# Side-chain replacements in an antibody Fv directed at FeaR

The surface covered by the antibody Fv on FeaR, a transcriptional activator from *Klebsiella pneumoniae*, was formed by helices and their connecting loops. It presented arginines, serines and a glutamate alongside several hydrophobic side chains.

Target sequence: MRPVLHQRDPAPSRREKQFQKIIALIDASIQSEHLRPEWLASETGMSVRSLYRLFADQGLVVAQYIKNRRLDLCAQALQNVHDDEKLAGIGYRWGFSDHSHFSTAFKQRFGVTPGEYRKRCR

Starting design: VH: QVQLVQSGAEVKKPGSSVKVSCKASGGTFRKYFYHWVRQAPGQGLEWMGIIALEVEYDYYNQRFKGRVTITADESTSTAYMELSSLRSEDTAVYYCARDNDDGGGNNGLYVWGQGTLVTVSS VL: DIVMTQTPLSLSVTPGQPASISCRSSQSLLQTDGNTLLHWYLQKPGQSPQLLIYEVSNRASGVPDRFSGSGSGTDFTLKISRVEAEDVGVYYCMQSLQTPSTFGQGTKLEIK

Structure prediction before any mutation:
Amino acid sequence: MRPVLHQRDPAPSRREKQFQKIIALIDASIQSEHLRPEWLASETGMSVRSLYRLFADQGLVVAQYIKNRRLDLCAQALQNVHDDEKLAGIGYRWGFSDHSHFSTAFKQRFGVTPGEYRKRCR
Amino acid sequence: QVQLVQSGAEVKKPGSSVKVSCKASGGTFRKYFYHWVRQAPGQGLEWMGIIALEVEYDYYNQRFKGRVTITADESTSTAYMELSSLRSEDTAVYYCARDNDDGGGNNGLYVWGQGTLVTVSS
Amino acid sequence: DIVMTQTPLSLSVTPGQPASISCRSSQSLLQTDGNTLLHWYLQKPGQSPQLLIYEVSNRASGVPDRFSGSGSGTDFTLKISRVEAEDVGVYYCMQSLQTPSTFGQGTKLEIK
Repeated sequence: MRPVLHQRDPAPSRREKQFQKIIALIDASIQSEHLRPEWLASETGMSVRSLYRLFADQGLVVAQYIKNRRLDLCAQALQNVHDDEKLAGIGYRWGFSDHSHFSTAFKQRFGVTPGEYRKRCR
Repeated sequence: QVQLVQSGAEVKKPGSSVKVSCKASGGTFRKYFYHWVRQAPGQGLEWMGIIALEVEYDYYNQRFKGRVTITADESTSTAYMELSSLRSEDTAVYYCARDNDDGGGNNGLYVWGQGTLVTVSS
Repeated sequence: DIVMTQTPLSLSVTPGQPASISCRSSQSLLQTDGNTLLHWYLQKPGQSPQLLIYEVSNRASGVPDRFSGSGSGTDFTLKISRVEAEDVGVYYCMQSLQTPSTFGQGTKLEIK
């Protein structure tokens, strides 16, 4: 799930390097309950306004990006035939507070429930 | 020219709630970050929270322990701050303010409403 | 939370003389893009606050050039080269790097 661009420009490597550094931090912290926009801004030395504007330049909303990244990781876990973890456990592992919210968000993103998704992979 | 016009003064009893409105004119409402700041009589300024519709962000200062809710209605270009479980120490002038719209890292509060006095007394 | 400390808390100045207000933050206000997110406001008697200086040294629109800001890291200064009667009020510094944003305690400027 890679955003498509916008840009070209004189100082774009600094902003792009900054954006990629933040993406890496999100991935490294994706299971942490502390991964919130305020924490992320603080850890990267910027204001929340600056963080949201940086993501908006990429066509993204920070909170939605984190949610979608978590759902993608859940989908990867569901594809792993050696992983028999219960569906609720996979949702909790990747930051969802209950199975109903996880299933609804997952279906909104992938078109099928997590159970249907896993069944298709087996 | 941009203006922020707030609702009128209110007198409230302890334990009740107040909802202050802040109507923006001039400019595109959804583009800006709207802040709420209060000032108790004879005291300094205290930041309460923020809302930004375009980037889908809001945050409420944890000092208020969940008593603050900040919302906005794009169709009326109006931001709202609601403070619940009012106490006498919540007596203050409540300001809305908008940050700079230049799109950069500038976070100065460039436009301020006229303030709304909320008096909490038994 | 970043604590902002202003000194002095009160100033009494003869018209035409300079004034200087200090603001110190409990940690650096430097953002990774190189901007320092420290701002100054004036609240004139009976009025809402108004922005004077943003990002340390940039004057807001309509602010006279007798106002200037300087500093870096954690130490900042607002200077008025020649105080006028209209400058009376309370001056606040504010940081916007970390949420929640925080203000200094204010510096009341009066005319002698």

Every structure and binding effect described here was predicted by computation, not measured. Binder residues are labelled VH or VL and numbered sequentially along each chain. A script made each mutant from the parent sequence, meaning the best design up to that point.

## 1. VH Asp99Glu and VL Leu37Tyr

VH Asp99 formed a salt bridge with target Arg49, while VL Leu37 only grazed target Ser47. With glutamate and tyrosine in their places, computed binding went down sharply, and the starting design was kept. No reliable bound structure emerged. Either larger side chain may have crowded the interface.

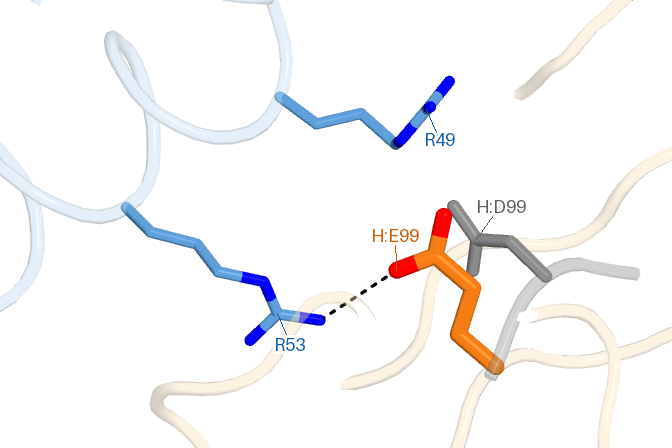
VH Asp99Glu, with the old side chain in gray, the new in orange, and target Arg49 and Arg53 in blue. Only one of the repeated predictions is pictured each time, with dashes for its possible hydrogen bonds; the text follows the consensus of the predictions, so the two can differ.

## 2. VL Gln31Asp

VL Gln31 lay against target Met46 and hydrogen-bonded to Ser47 and Ser50. Computed binding went up with aspartate, and this mutant became the parent sequence. Asp31 kept the serine bonds, including that to the Ser47 backbone, and its charge probably made it a better acceptor. Elsewhere, the VH Asp58 backbone engaged target Arg36, while VH Lys31 and Glu54 released target Arg53.

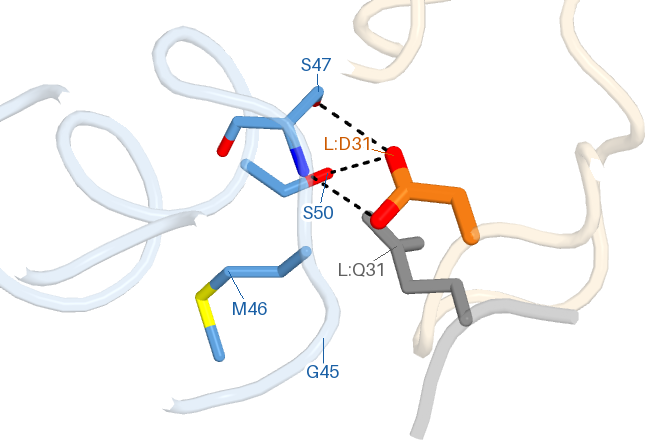
VL Gln31Asp with target Gly45, Met46, Ser47 and Ser50.

## 3. VH Phe33Trp and VH Gly103Glu

VH Phe33 rested on target Arg49, and VH Gly103 scarcely reached target Arg53. The replacements left computed binding about level and were not retained. Trp33 spread across target Val48, Arg49 and Tyr52, but Glu103 found no lasting partner. VH Tyr57 lost its packing against target Glu38, perhaps offsetting the larger ring's contribution.

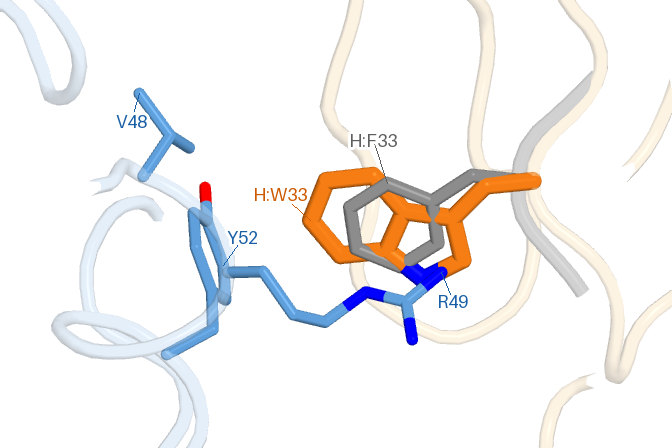
VH Phe33Trp with target Val48, Arg49 and Tyr52.

## 4. VH Asp101Lys

This replacement reversed the charge of VH Asp101, which was paired with target Arg49. Computed binding hardly moved, and the parent sequence stood. Lys101 made no persistent contact, while VH Glu56 gained a salt bridge to target Lys67. The original pairing was apparently dispensable or compensated.

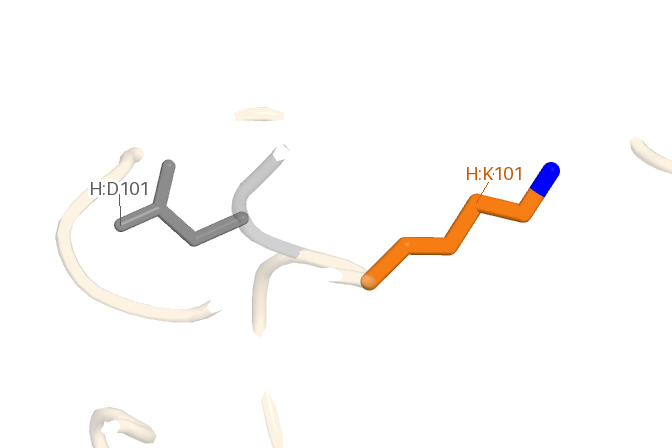
VH Asp101Lys, with the old binder superimposed on the new pose and no target residue near enough to draw.

## 5. VH Tyr57Phe and VL Thr32Ser

VH Tyr57 sat among target Pro37, Glu38, Val48 and Tyr52, hydrogen-bonding to Glu38, and VL Thr32 touched target Met46. Removing the tyrosine's hydroxyl and the threonine's methyl sent computed binding far down, so the mutant was discarded. It could not be placed reliably on the target. Loss of the Glu38 bond was a plausible cause, although neither replacement was tested alone.

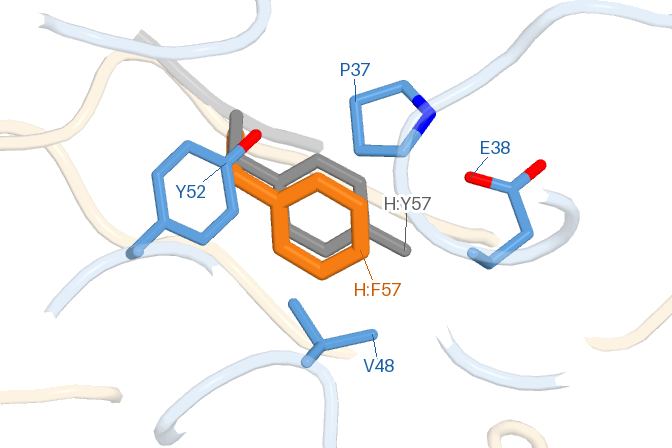
VH Tyr57Phe with target Pro37, Glu38, Val48 and Tyr52.

## 6. VL Asn35Asp and VL Leu97Phe

VL Asn35 had no stable target contact, whereas VL Leu97 leaned on target Met46 and Ser47. Computed binding went up, and both replacements were carried forward. Phe97 covered the same residues with a broader, aromatic face. Asp35 formed a salt bridge to target Arg49, as did VL Asp33 and Glu55, while VH Phe33 and Asp99 lost their hold on it. The arginine seemed well suited to this acidic VL cluster, though improved packing could also have contributed.

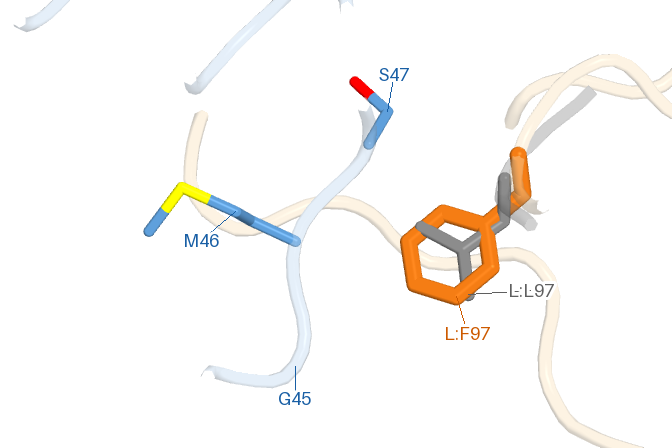
VL Leu97Phe with target Gly45, Met46 and Ser47.

## 7. VH Glu56Gly and VL Asp31Gln

VH Glu56 hydrogen-bonded to target Gln64, and VL Asp31 to target Ser47 and Ser50. Together the replacements drove computed binding steeply down, and neither was kept. Gln31 preserved the serine bonds, but Gly56 merely brushed target Tyr52 and Val61. The Fv shifted, losing hydrogen bonds to target Glu38 and Arg36. A more flexible VH loop, the loss of negative charge, or both may have been responsible.

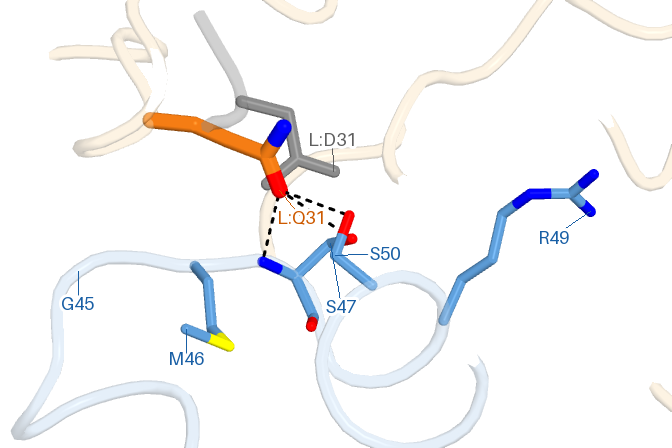
VL Asp31Gln with target Gly45, Met46, Ser47, Arg49 and Ser50.

## 8. VL Asp31Asn

Here VL Asp31, the partner of target Ser47 and Ser50, became a neutral residue of similar size. Computed binding went down, so aspartate stayed. Asn31 bonded to Ser50 and the Ser47 backbone but not the Ser47 side chain, and VL Asp33 lost its bridges to target Arg49 and Arg53. As both glutamine and asparagine trailed aspartate, the charge itself appeared to matter.

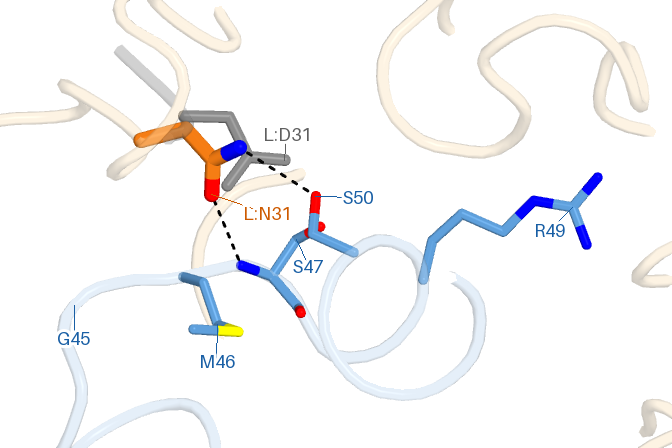
VL Asp31Asn with target Gly45, Met46, Ser47, Arg49 and Ser50.

## 9. VH Asp58Asn and VL Asp33Ser

The backbone of VH Asp58 bonded to target Arg36, and VL Asp33 paired with target Arg49 and Arg53. Neutralizing both brought computed binding down, and the parent sequence was retained. Asn58 lacked a consistent contact, Ser33 only skimmed target Ser50, and VL Asp31 lost its bond to the target Ser47 side chain. Weaker attraction to the arginines was a likely reason, but could not be assigned to either position.

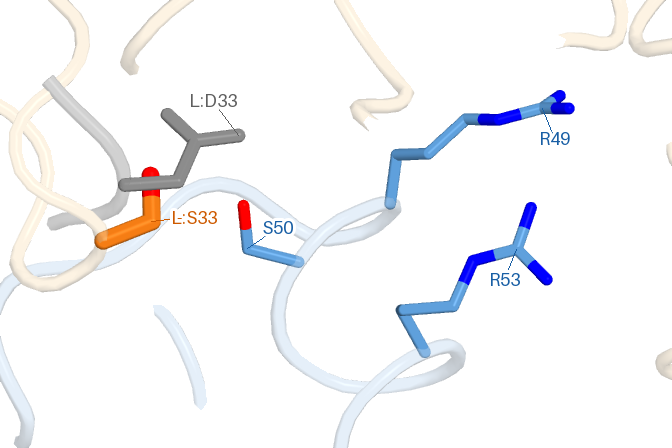
VL Asp33Ser with target Arg49, Ser50 and Arg53.

## 10. VH Tyr59Val

VH Tyr59 lay alongside target Glu38. With valine, computed binding went down by a wide margin, and the mutant was dropped. Val59 still touched Glu38, but the hydrogen bond from VH Tyr57 and the packing from VL Thr99 to that glutamate disappeared. The tyrosine ring probably supported its neighbours in a way that a short, branched side chain could not.

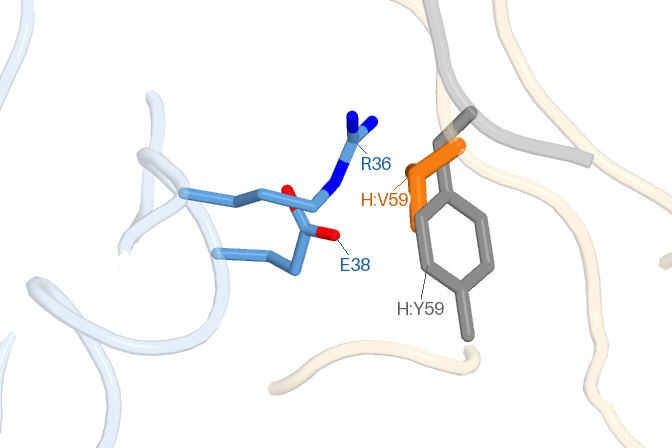
VH Tyr59Val with target Arg36 and Glu38.

## 11. VH Val55Trp and VH Gly105Arg

VH Val55 contacted target Tyr52, and VH Gly105 lay at the fringe of target Arg49 and Arg53. Computed binding went up, making this mutant the parent sequence. Trp55 extended over target Val48, Arg49 and Tyr52, and its backbone hydrogen-bonded to Tyr52. Arg105 remained as peripheral as the glycine, so surface buried by the indole seemed the likelier explanation.

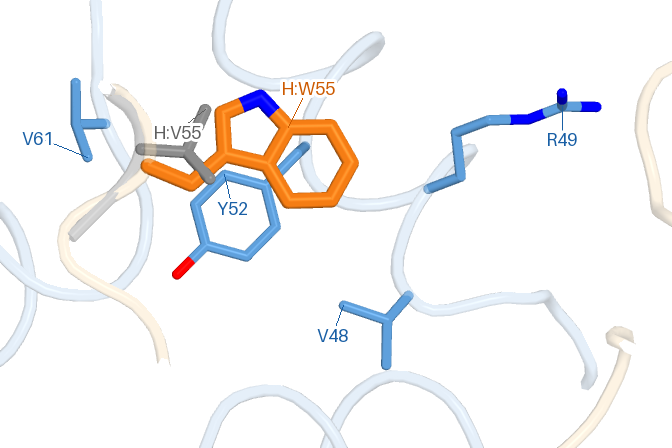
VH Val55Trp with target Val48, Arg49, Tyr52 and Val61.

## 12. VH Trp55Leu and VL Thr32Trp

VH Trp55 covered target Val48, Arg49 and Tyr52, while VL Thr32 met target Met46. Little change in computed binding followed, and the pair was not adopted. Leu55 held only Tyr52, whereas Trp32 reached target Pro10, Arg14, Arg15, Gln18, Met46 and Leu54. A gain in VL may have balanced a loss in VH.

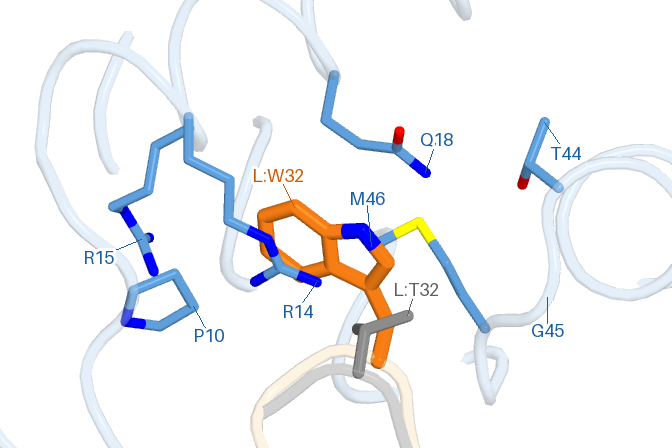
VL Thr32Trp with target Pro10, Arg14, Arg15, Gln18, Thr44, Gly45 and Met46.

## 13. VH Trp55Val and VL Phe97Leu

These reversions removed VH Trp55 from target Val48, Arg49 and Tyr52, and VL Phe97 from target Met46 and Ser47. Computed binding went down heavily, and both aromatic residues stayed in the parent sequence. Val55 retained only Tyr52 and Leu97 only Met46. New contacts from VL Thr32 to target Gln18 and Gly45 apparently could not make up for the lost packing.

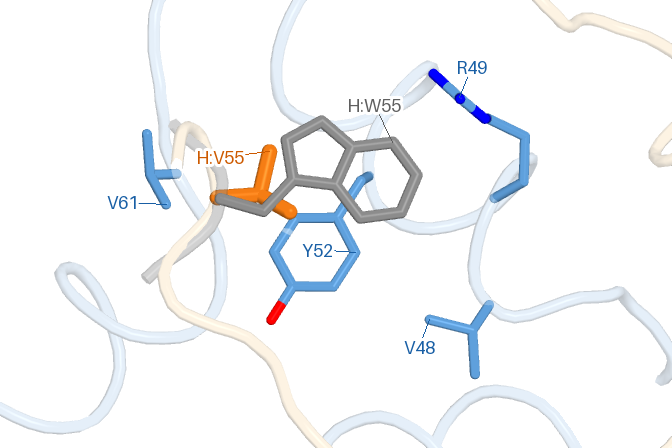
VH Trp55Val with target Val48, Arg49, Tyr52 and Val61.

## 14. VH Trp55Val

VH Trp55, spanning target Val48, Arg49 and Tyr52, was next reverted alone. Computed binding went down, and tryptophan was kept. Val55 touched just Tyr52 and no other contacts changed, supporting a direct contribution from the indole. The steeper fall in mutant 13 suggested that VL Phe97 also contributed.

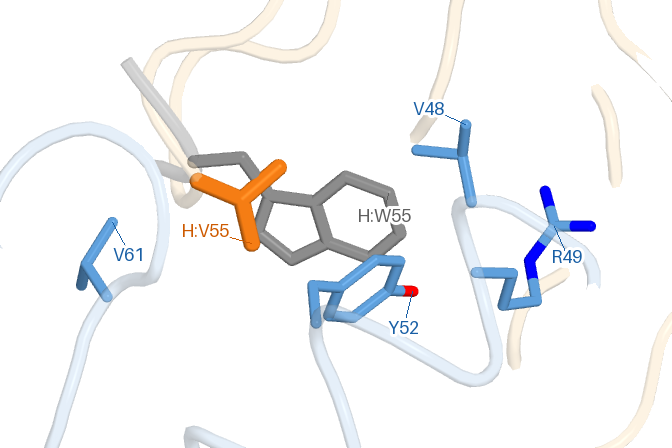
VH Trp55Val beside target Val48, Arg49, Tyr52 and Val61.

## 15. VH Trp55Val and VH Glu56Asp

VH Trp55 occupied the patch around target Tyr52, and adjacent VH Glu56 bonded to target Gln64. Shortening both took computed binding down, leaving the parent sequence in place. Val55 kept the packing and backbone bond to Tyr52, while Asp56 made only glancing contact with target Tyr52, Ala63 and Gln64. The missing indole could have accounted for the decline.

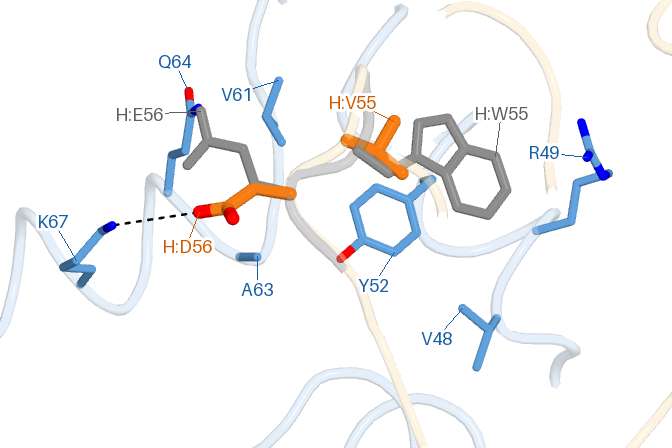
VH Trp55Val and Glu56Asp with target Val48, Arg49, Tyr52, Val61, Ala63, Gln64 and Lys67.

## 16. VH Glu56Asp

VH Glu56, the partner of target Gln64, was shortened on its own. Computed binding was essentially unchanged, and glutamate remained. Asp56 kept the Gln64 bond and added a salt bridge to target Lys67, perhaps too exposed to solvent to help. This tolerance pointed to valine as the main liability in mutant 15.

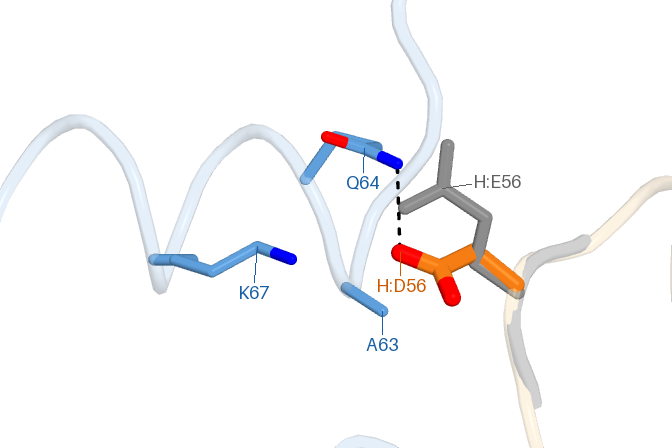
VH Glu56Asp with target Ala63, Gln64 and Lys67.

## 17. VH Trp55Val and VH Asp101Lys

VH Trp55 lay over target Val48, Arg49 and Tyr52, while VH Asp101 by now had no regular target partner. In the double mutant computed binding went down, and it was set aside. Val55 again reached only Tyr52, and Lys101 just grazed Arg49. The result resembled that of valine alone, suggesting little effect from the charge reversal.

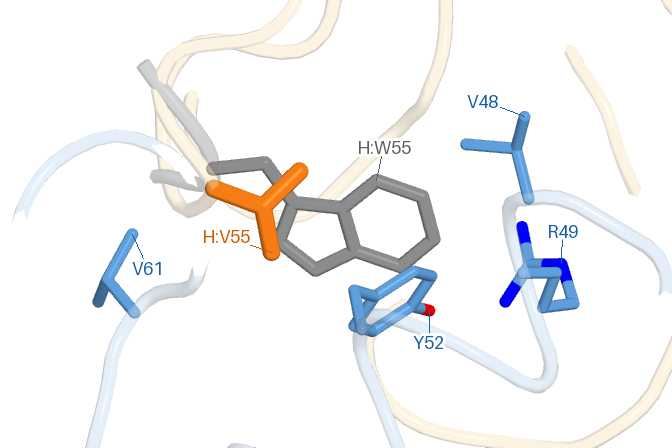
VH Trp55Val near target Val48, Arg49, Tyr52 and Val61.

## The final design and the preferences of FeaR

The best design was mutant 11, which carried VH Val55Trp and Gly105Arg with VL Gln31Asp, Asn35Asp and Leu97Phe. Its computed binding was far above that of the starting design, and its interface was predicted with moderate confidence.

Final design: VH: QVQLVQSGAEVKKPGSSVKVSCKASGGTFRKYFYHWVRQAPGQGLEWMGIIALEWEYDYYNQRFKGRVTITADESTSTAYMELSSLRSEDTAVYYCARDNDDGGRNNGLYVWGQGTLVTVSS VL: DIVMTQTPLSLSVTPGQPASISCRSSQSLLDTDGDTLLHWYLQKPGQSPQLLIYEVSNRASGVPDRFSGSGSGTDFTLKISRVEAEDVGVYYCMQSFQTPSTFGQGTKLEIK

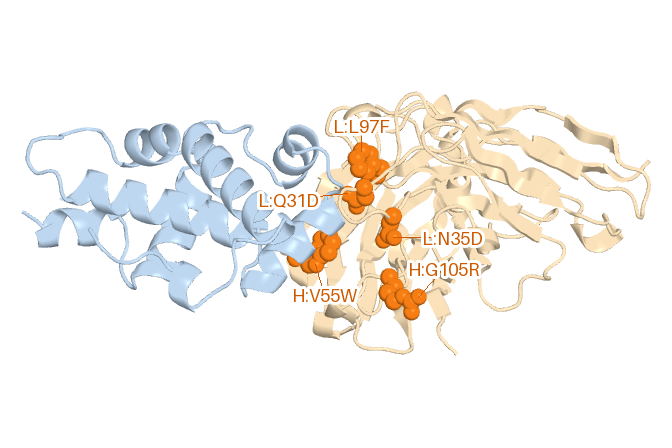
The final complex, with the target pale blue, the binder pale orange and side chains differing from the start as orange spheres.

The predictions favored aromatic packing combined with well-placed acids. In VH, this meant tryptophan at 55 over target Val48, Arg49 and Tyr52, and tyrosines at 57 and 59 around target Glu38. In VL, it meant aspartate at 31 for target Ser47 and Ser50, phenylalanine at 97 against target Met46 and Ser47, and Asp35 and Glu55 beside target Arg49. Single replacements supported VH Trp55, VH Tyr59 and VL Asp31, whereas the others rested on paired replacements or contacts alone.

VH 56 tolerated either acid and VH 101 either charge, and added contacts did not always raise computed binding. The predictions disfavored valine at VH 55 or 59 and a neutral amide at VL 31. They also disfavored, as pairs, enlarging VH 99 and VL 37, trimming VH Tyr57 and VL Thr32, and neutralizing VH Asp58 and VL Asp33.